Redesigning a two-helix minibinder against the flagellar chaperone FliS

The target is FliS from Tatumella, a flagellar export chaperone that binds flagellin subunits before they are exported. The binder is a minibinder of 88 residues. Every structure and every binding effect described here is a computational prediction, not a laboratory measurement.

Target sequence: MKSMTGANAYATISVESAVLSASQSQLTTLLFEGALNALAQARLYIDDGNIKGKGPALSRAMNIIENGLKGPLLEWREDPLAAQLISLYDYMVFRLLQASLHNDAAAVSEAERLLKDITSGWKQSLQLPSGQEGSL

Starting binder sequence: DDDDDDILSLADKEQYQIKMEKQLEAYRRILSILKEAIEETKEILKDPDLSPEKRRRYEKLLEILENTYNKFLKFYKEFKAEYDKFVQ

The site lies mostly on helices of the target. Its greasy part is formed by L20, L27, L30, L31, L44 and I64. Around these sit polar and charged residues: S23, Q26, N37, Q41, N63 and N67, the acidic E33, D47 and D48, and the basic R60. A good partner therefore has to offer both oily surface and well-placed charge.

The starting binder covers this site with two helices. On helix 1, I30 and I33 lie against the target's I64, while E36 and E40 form salt bridges with the target's R60. On helix 2, R57 and Y58 meet the target's D48, L61 sits against the target's A40, Q41 and L44, and K71 pairs with the target's E33. F72, F75 and F79 cover the target's leucines nearer the other end. This design is the first template; a variant that comes out ahead of the template replaces it.

The first variant carries the substitutions K54R and E82F, both on helix 2. In the template, K54 rests against the target's D48, and E82 has no steady contact with the target. Predicted affinity increases, and the variant becomes the template. R54 keeps the contact with D48 and adds a salt bridge to it, while F82 now lies against the target's E16 and V19. Q23 loses a hydrogen bond to the backbone of the target's S23. A new charge pair and new aromatic surface both plausibly help, but the two substitutions came together and cannot be ranked.

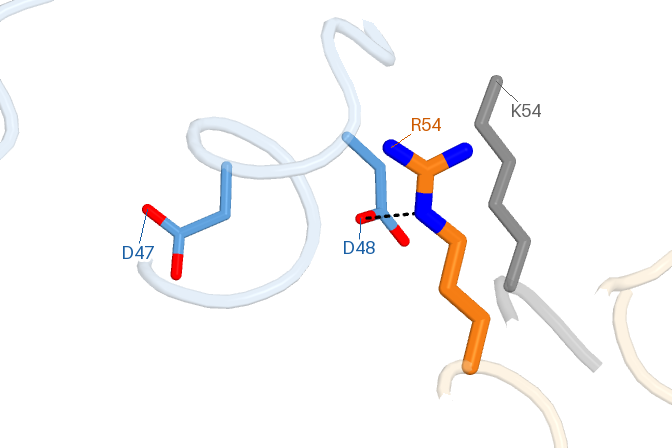
Close-up of K54R, with the old side chain in gray, the new one in orange and the target's D47 and D48 in blue. Dashes in these pictures mark polar contacts in a single prediction; the text follows the consensus of the predictions, so the two can differ.

The next variant combines D3W, I7S, R54K and F79Y. D3 and I7 have no steady contact with the target; R54 holds its salt bridge with the target's D48, and F79 sits on the target's L20 and S23. The variant comes out behind in the prediction, and the template stays. W3 and S7 still touch nothing steadily. K54 remains against D48 without the salt bridge, and Y79 keeps S23 but not L20. The lost charge pair and the lost contact with a leucine both fit the decrease, though neither is isolated.

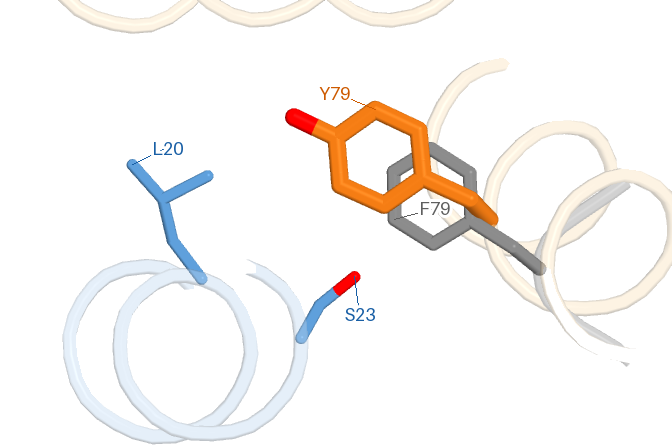
Close-up of F79Y beside the target's L20 and S23.

F82A and F86G are tried together near the end of helix 2. In the template, F82 lies against the target's E16 and V19, and F86 also leans on E16. The predicted effect is negative, and the template is kept. Neither A82 nor G86 has a steady contact with the target, and Y16, K19 and Q23 on helix 1 lose contacts as well. The likely reason is size: alanine and glycine are too small to replace the surface of a phenylalanine ring.

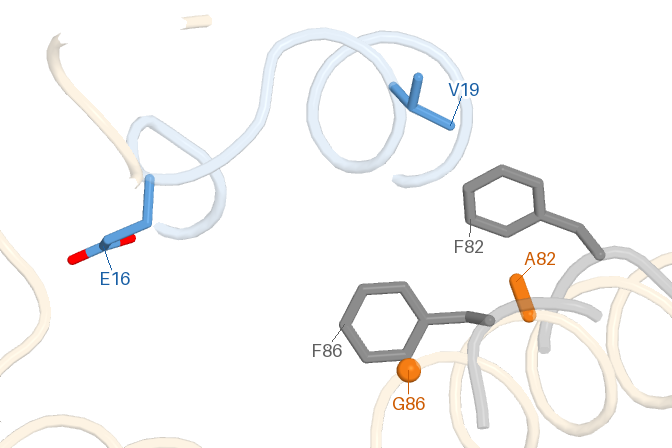
Close-up of F82A and F86G beside the target's E16 and V19.

The following variant pairs L61Y with K71A. L61 is in contact with the target's A40, Q41 and L44; K71 touches the target's L30 and forms a salt bridge with E33. This combination is predicted to be severely damaging, and the template is unchanged. The complex is not predicted reliably enough for the new contacts to be read. Tyrosine is bulkier and more polar than leucine and may not suit the space L61 fills, but the loss of the lysine is an equally open explanation.

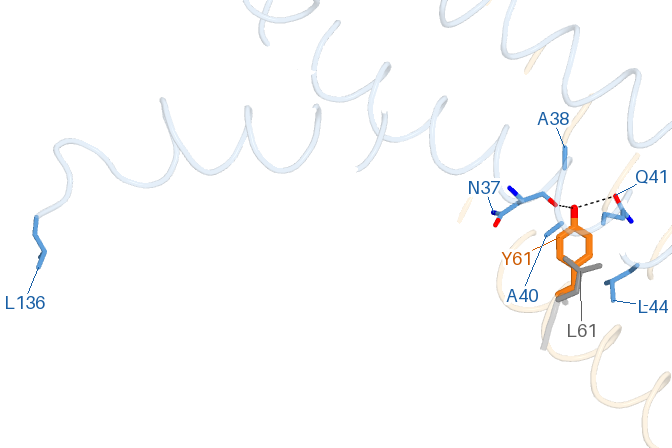
Close-up of L61Y with the target's N37, A38, A40, Q41, L44 and L136.

Position 61 appears again in a variant with D5I, I7Y, L61I and N67T. D5 has only faint contact with the target's K2 and S3, I7 has none that is steady, L61 is placed as before, and N67 brushes the target's E33. Predicted affinity falls sharply, so the template remains. I61 keeps A40 and Q41 but loses L44. I5 grazes the target's G6 instead, while Y7 and T67 make no steady contact, and T68 loses its packing against E33. These changes look too modest to explain so large a drop.

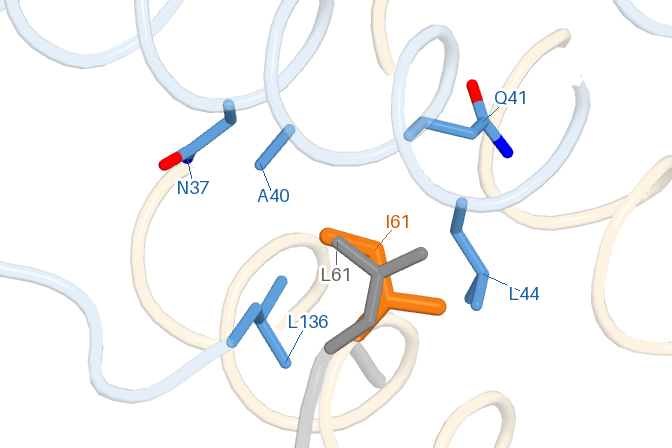
Close-up of L61I with the target's N37, A40, Q41, L44 and L136.

K19A, R57K, T68S and K71F are introduced together. K19 lies against the target's L20. R57 touches the target's L44 and forms a salt bridge with D47. T68 hydrogen-bonds to the target's E33 and N37, and K71 pairs with E33 while touching L30. The variant falls far behind in the prediction, and the template holds. A19, K57 and S68 keep only faint contacts, with L20, L44 and N37 respectively, and F71 has none that is steady. Losing the charge pairs with D47 and E33 is a reasonable explanation, though the blame cannot be divided.

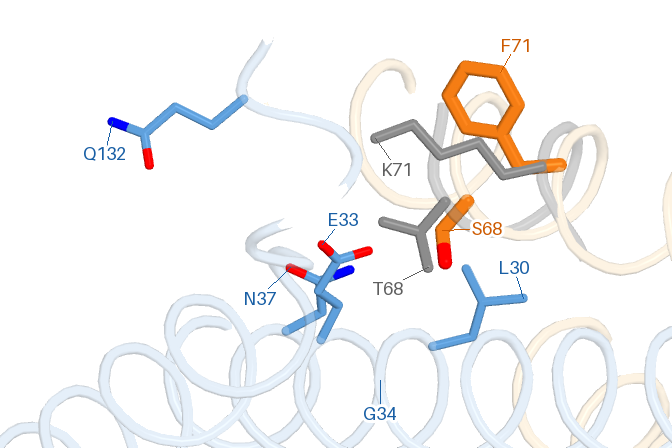
Close-up of T68S and K71F with the target's L30, E33, G34, N37 and Q132.

The next substitutions are D5E and F72Y. D5 has faint contact with the target's K2 and S3, whereas F72 is buried against the target's L27, L30 and L31. The pair is predicted to be tolerated, with affinity about level, and the template stays. E5 has no steady contact. Y72 gives up L27 and L31, keeps L30, and gains Q26 along with a hydrogen bond to E33. The added polar contact may make up for the lost greasy ones.

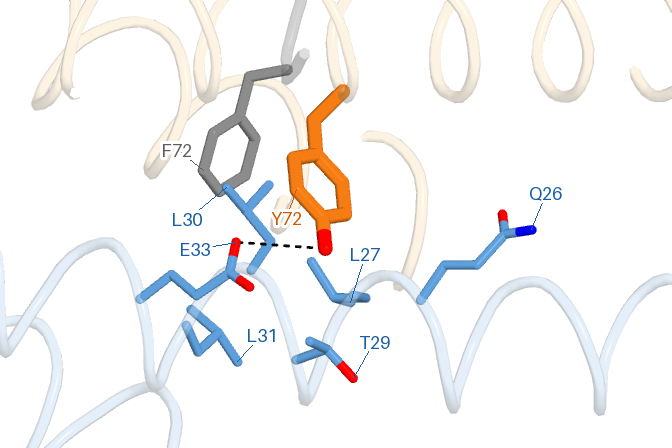
Close-up of F72Y with the target's Q26, L27, T29, L30, L31 and E33.

R29Y and F75I form the following variant. R29 only grazes the target's N63 and N67, and F75 sits on the target's Q26 and L30. In the prediction, this variant and the template are about equal, so the template is kept. Y29 still grazes N63, and I75 keeps Q26 but not L30. Elsewhere, E36 loses its salt bridge with the target's R60, while Y27 gains hydrogen bonds to S23, involving both its side chain and its backbone. Such gains and losses may roughly cancel.

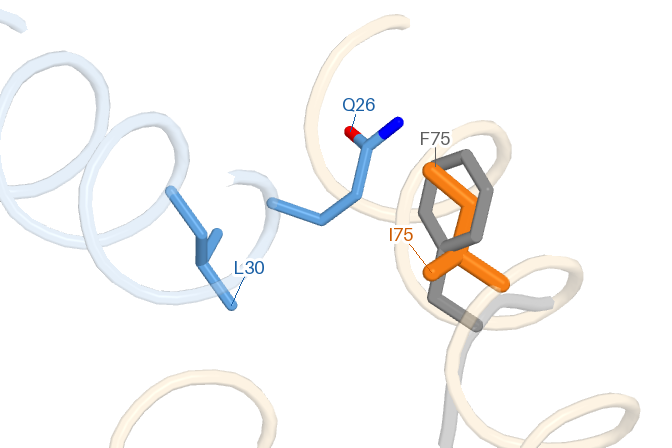
Close-up of F75I with the target's Q26 and L30.

Position 29 is changed again, in a variant with R29L and E36D. R29 has its faint contact with the target's N63 and N67, and E36 forms a salt bridge with R60. The predicted effect is close to neutral, and the template does not change. L29 grazes the same residues. D36 is only lightly in contact with R60, as might be expected of a shorter acid. E40 still pairs with R60, which may be why the loss costs so little.

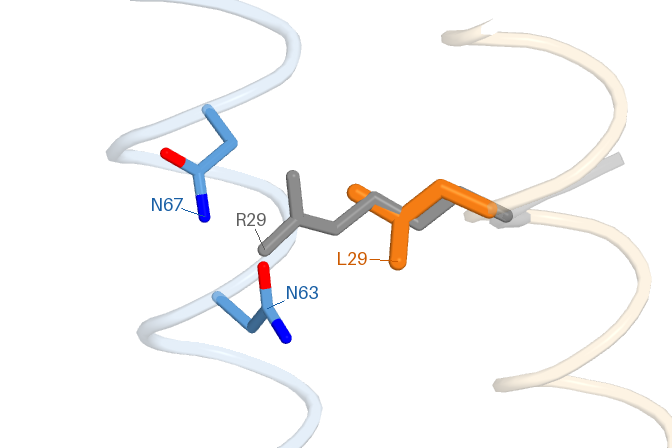
Close-up of R29L with the target's N63 and N67.

The next variant brings together I30F, A37G, K71E and F79R. I30 lies against the target's L31 and I64. A37 makes a backbone hydrogen bond to the target's Q41 and also touches R60. K71 touches L30 and pairs with E33, and F79 sits on L20 and S23. The combination is predicted to be advantageous, and it becomes the new template. F30 keeps L31 and I64 and reaches N67 and G68 as well. G37 retains its hydrogen bond, while E71 and R79 make only faint contacts. The larger ring at position 30 is a plausible source of the gain, but the contacts do not show why giving up K71 and F79 is compatible with it.

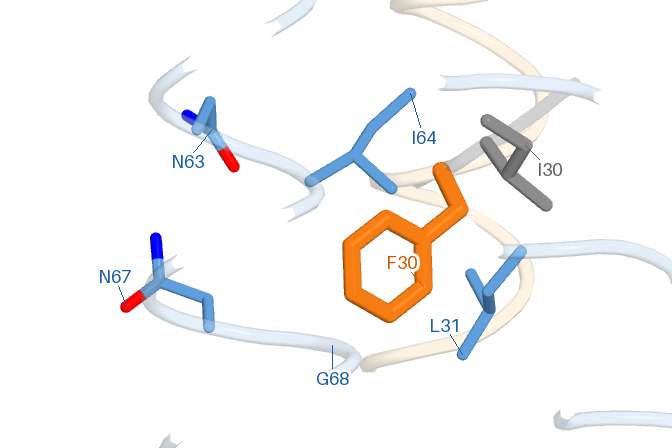
Close-up of I30F with the target's L31, N63, I64, N67 and G68.

K19E and I33L come next. In the new template, K19 has no steady contact with the target, and I33 lies against the target's R60, N63 and I64. The change is predicted to be tolerated, with no clear gain or loss, and the template is retained. E19 is as free of contact as K19 was. L33 keeps R60 and N63 but not I64. Leucine is as greasy as isoleucine and of similar size, which fits the small effect.

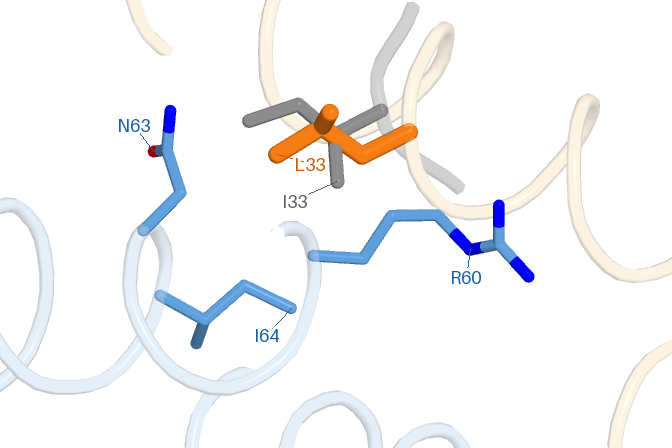
Close-up of I33L with the target's R60, N63 and I64.

A variant with F30Q, Y58L, L65N and F75Y follows. F30 covers the target's L31, I64, N67 and G68. Y58 touches L44, Y45 and D48 and hydrogen-bonds to D48. L65 lies against N37, and F75 against S23, Q26, L27 and L30. Binding is predicted to be strongly impaired, and the template stays. Q30 keeps only L31 and I64, and L58 only L44. N65 adds a hydrogen bond to N37, and Y75 holds the same neighbors as F75. E36 also loses its contact with R60. The lost aromatic surface at position 30 and the lost polar contact at position 58 are likely contributors, in unknown shares.

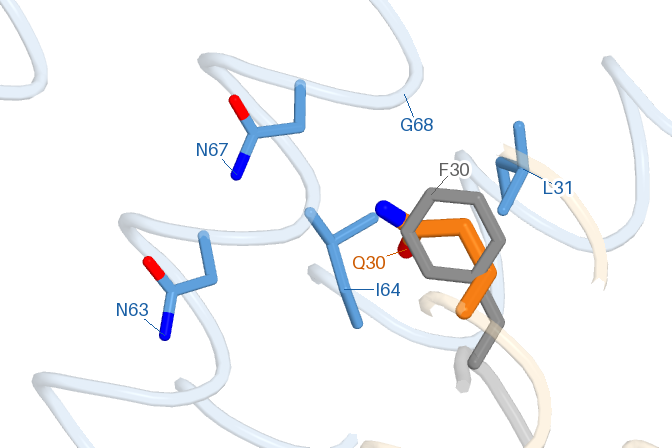
Close-up of F30Q with the target's L31, N63, I64, N67 and G68.

K19E returns, now beside F72A. K19 has no steady contact, while F72 sits among the target's L27, L30 and L31. Predicted affinity is essentially unchanged, and the template is kept. A72 only grazes L30, and F30 loses N67 and G68 but gains L30. Q23 picks up hydrogen bonds to the target's S23 and Q24. Removing a large ring from a greasy patch would normally be expected to cost something; these new contacts may offset it.

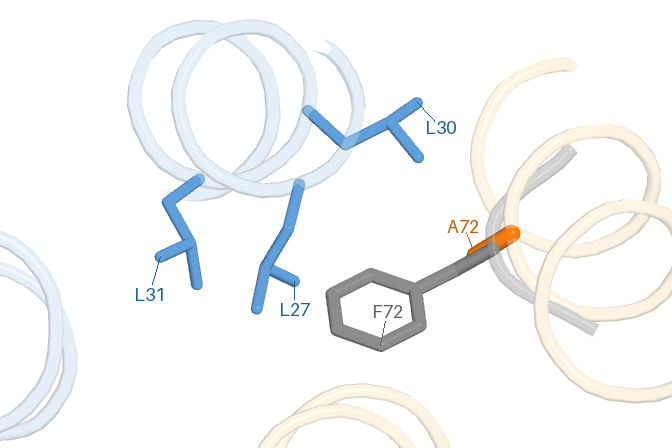
Close-up of F72A with the target's L27, L30 and L31.

The next set is I33K, E40W, R54N and I64S. I33 touches the target's R60, N63 and I64. E40 hydrogen-bonds to Y45 and pairs with R60, R54 pairs with D48, and I64 of the binder grazes N37. The variant is predicted to be highly damaging, and the template stands. No dependable arrangement of the complex emerges, so its contacts cannot be described. The charges offer a likely reason: a lysine is placed near the basic R60 while an acidic partner of R60 and a basic partner of D48 are removed.

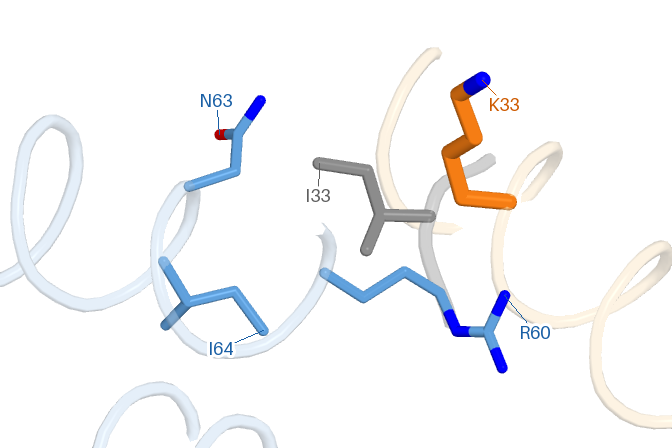
Close-up of I33K with the target's R60, N63 and I64, the variant being laid onto the earlier design's pose.

D5H, Y16E, R57Q and F75Y make up the following variant. D5 has no steady contact, Y16 grazes the target's L20, R57 touches L44 and pairs with D47, and F75 lies against S23, Q26, L27 and L30. Predicted affinity decreases, and the template remains. H5 and E16 have no steady contact. Q57 keeps L44 but, being uncharged, cannot pair with D47. Y75 gains a hydrogen bond to S23 and loses Q26 and L30. The missing salt bridge is a likely part of the cost, although it is not tested alone.

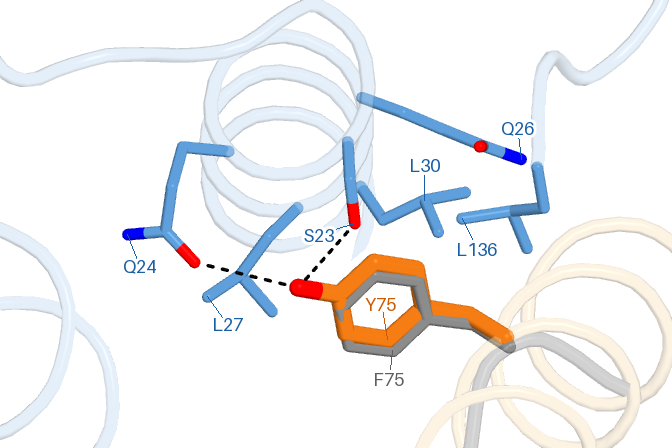
Close-up of F75Y with the target's S23, Q24, Q26, L27, L30 and L136.

F30L and R79L are combined next. F30 covers the target's L31, I64, N67 and G68, while R79 grazes L20 and S23. The variant is predicted to impair binding, and the template is unchanged. L30 keeps L31 and I64 but no longer reaches N67 or G68, and L79 grazes only S23. The binder also shifts on the target, and F72 loses L27 and L31 even as Q23 gains hydrogen bonds. The smaller side chain at position 30 is a plausible cause, but the shift blurs the comparison.

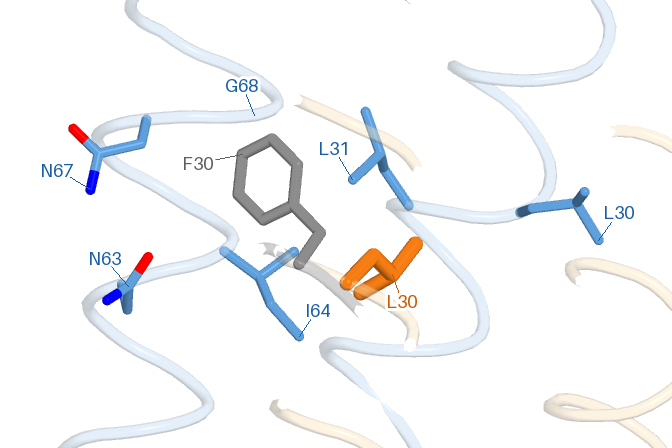
Close-up of F30L with the target's L30, L31, N63, I64, N67 and G68.

Another variant joins I33Q, E36K, T68Y and E71V. I33 touches the target's R60, N63 and I64, and E36 forms a salt bridge with R60. T68 lies against E33 and hydrogen-bonds to N37, and E71 grazes L30. Predicted affinity drops heavily, and the template is retained. Once more the complex is too uncertain for new contacts to be read. K36 would bring a positive charge to the positive R60, which probably hurts, but the other substitutions may matter as much.

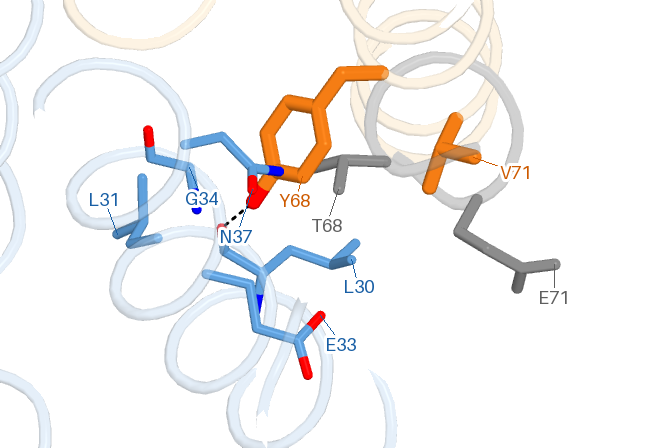
Close-up of T68Y and E71V with the target's L30, L31, E33, G34 and N37.

The variant after that contains Y16I, L65Q, F72A and R79L. Y16 grazes the target's L20, L65 lies against N37, F72 sits on L27, L30 and L31, and R79 grazes L20 and S23. The prediction places it level with the template, which therefore stays. I16 now rests on the target's E16, Q65 exchanges N37 for a hydrogen bond to Q41, and A72 and L79 make faint contacts with L30 and S23. Q23 gains hydrogen bonds to S23 and to the backbone of L20, while F30 loses N67 and G68. The gains may balance the losses.

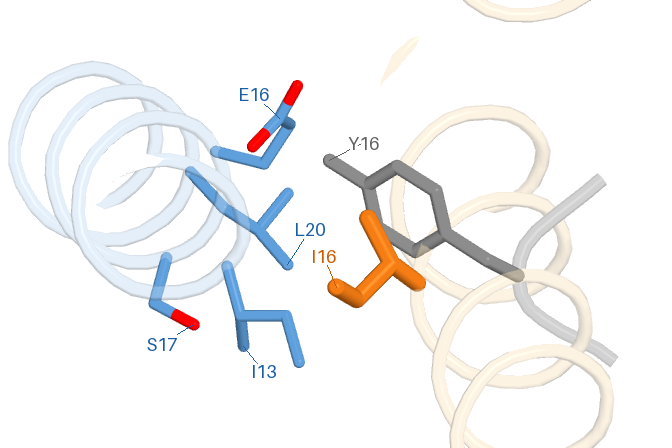
Close-up of Y16I with the target's I13, E16, S17 and L20.

No later variant displaces the one with I30F, A37G, K71E and F79R, so it is the best design overall. Relative to the start it carries those substitutions together with K54R and E82F, and its predicted affinity is far higher.

Final binder sequence: DDDDDDILSLADKEQYQIKMEKQLEAYRRFLSILKEGIEETKEILKDPDLSPERRRRYEKLLEILENTYNEFLKFYKERKAFYDKFVQ

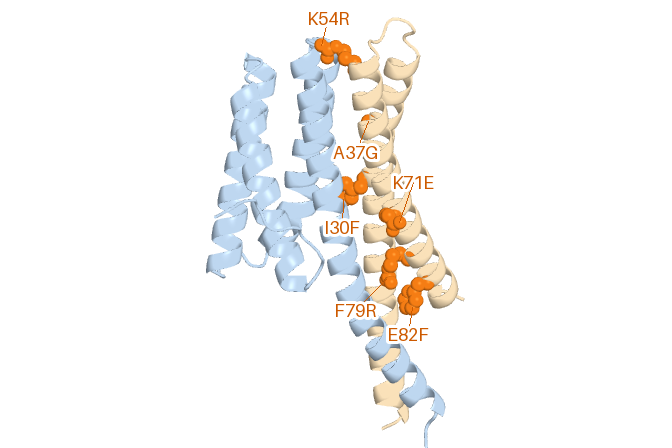
The whole final complex, with the target in pale blue, the binder in pale orange and the side chains that differ from the start shown as orange spheres.

What this target wants, according to the predictions, is a binder that matches its greasy groove and its charges at the same time. On helix 1, position 30 favors a large aromatic side chain against the target's L31 and I64. Phenylalanine arrived in a variant that gained, and both glutamine and leucine there came with losses. Its reach to N67 and G68 seems less essential, since variants that kept F30 but lost those contacts stayed level. Position 33 favors a greasy side chain of medium size: leucine was tolerated, whereas lysine and glutamine appeared only in variants that failed badly.

The target's R60 calls for acidic partners at positions 36 and 40. Shortening E36 to aspartate was tolerated while E40 remained, but variants that put lysine at 36 or tryptophan at 40 fared very poorly. At the other end of the site, D47 and D48 call for positive charge. Arginine is favored at 54 and 57, because lysine or an uncharged side chain at either position always accompanied a loss. Y58 complements them with both ring contact and a hydrogen bond to D48, and its one replacement, leucine, came in a failing variant.

On helix 2, L61 and T68 are best left alone, as every variant that changed either was far worse, although always alongside other substitutions. F72 is more forgiving, accepting tyrosine or alanine with little predicted change. F75 is less clear: isoleucine was tolerated, but tyrosine appeared only in losing variants. Position 71 gives no simple rule, since glutamate belongs to the best design while alanine, phenylalanine and valine came with heavy losses.

The predictions therefore favor keeping the aromatic and greasy core, setting acids against R60 and arginines against D47 and D48, and avoiding lysine beside R60 or polar side chains at positions 30 and 33. Because nearly all of these substitutions were tested in combination, each lesson is a strong hint rather than a proven rule.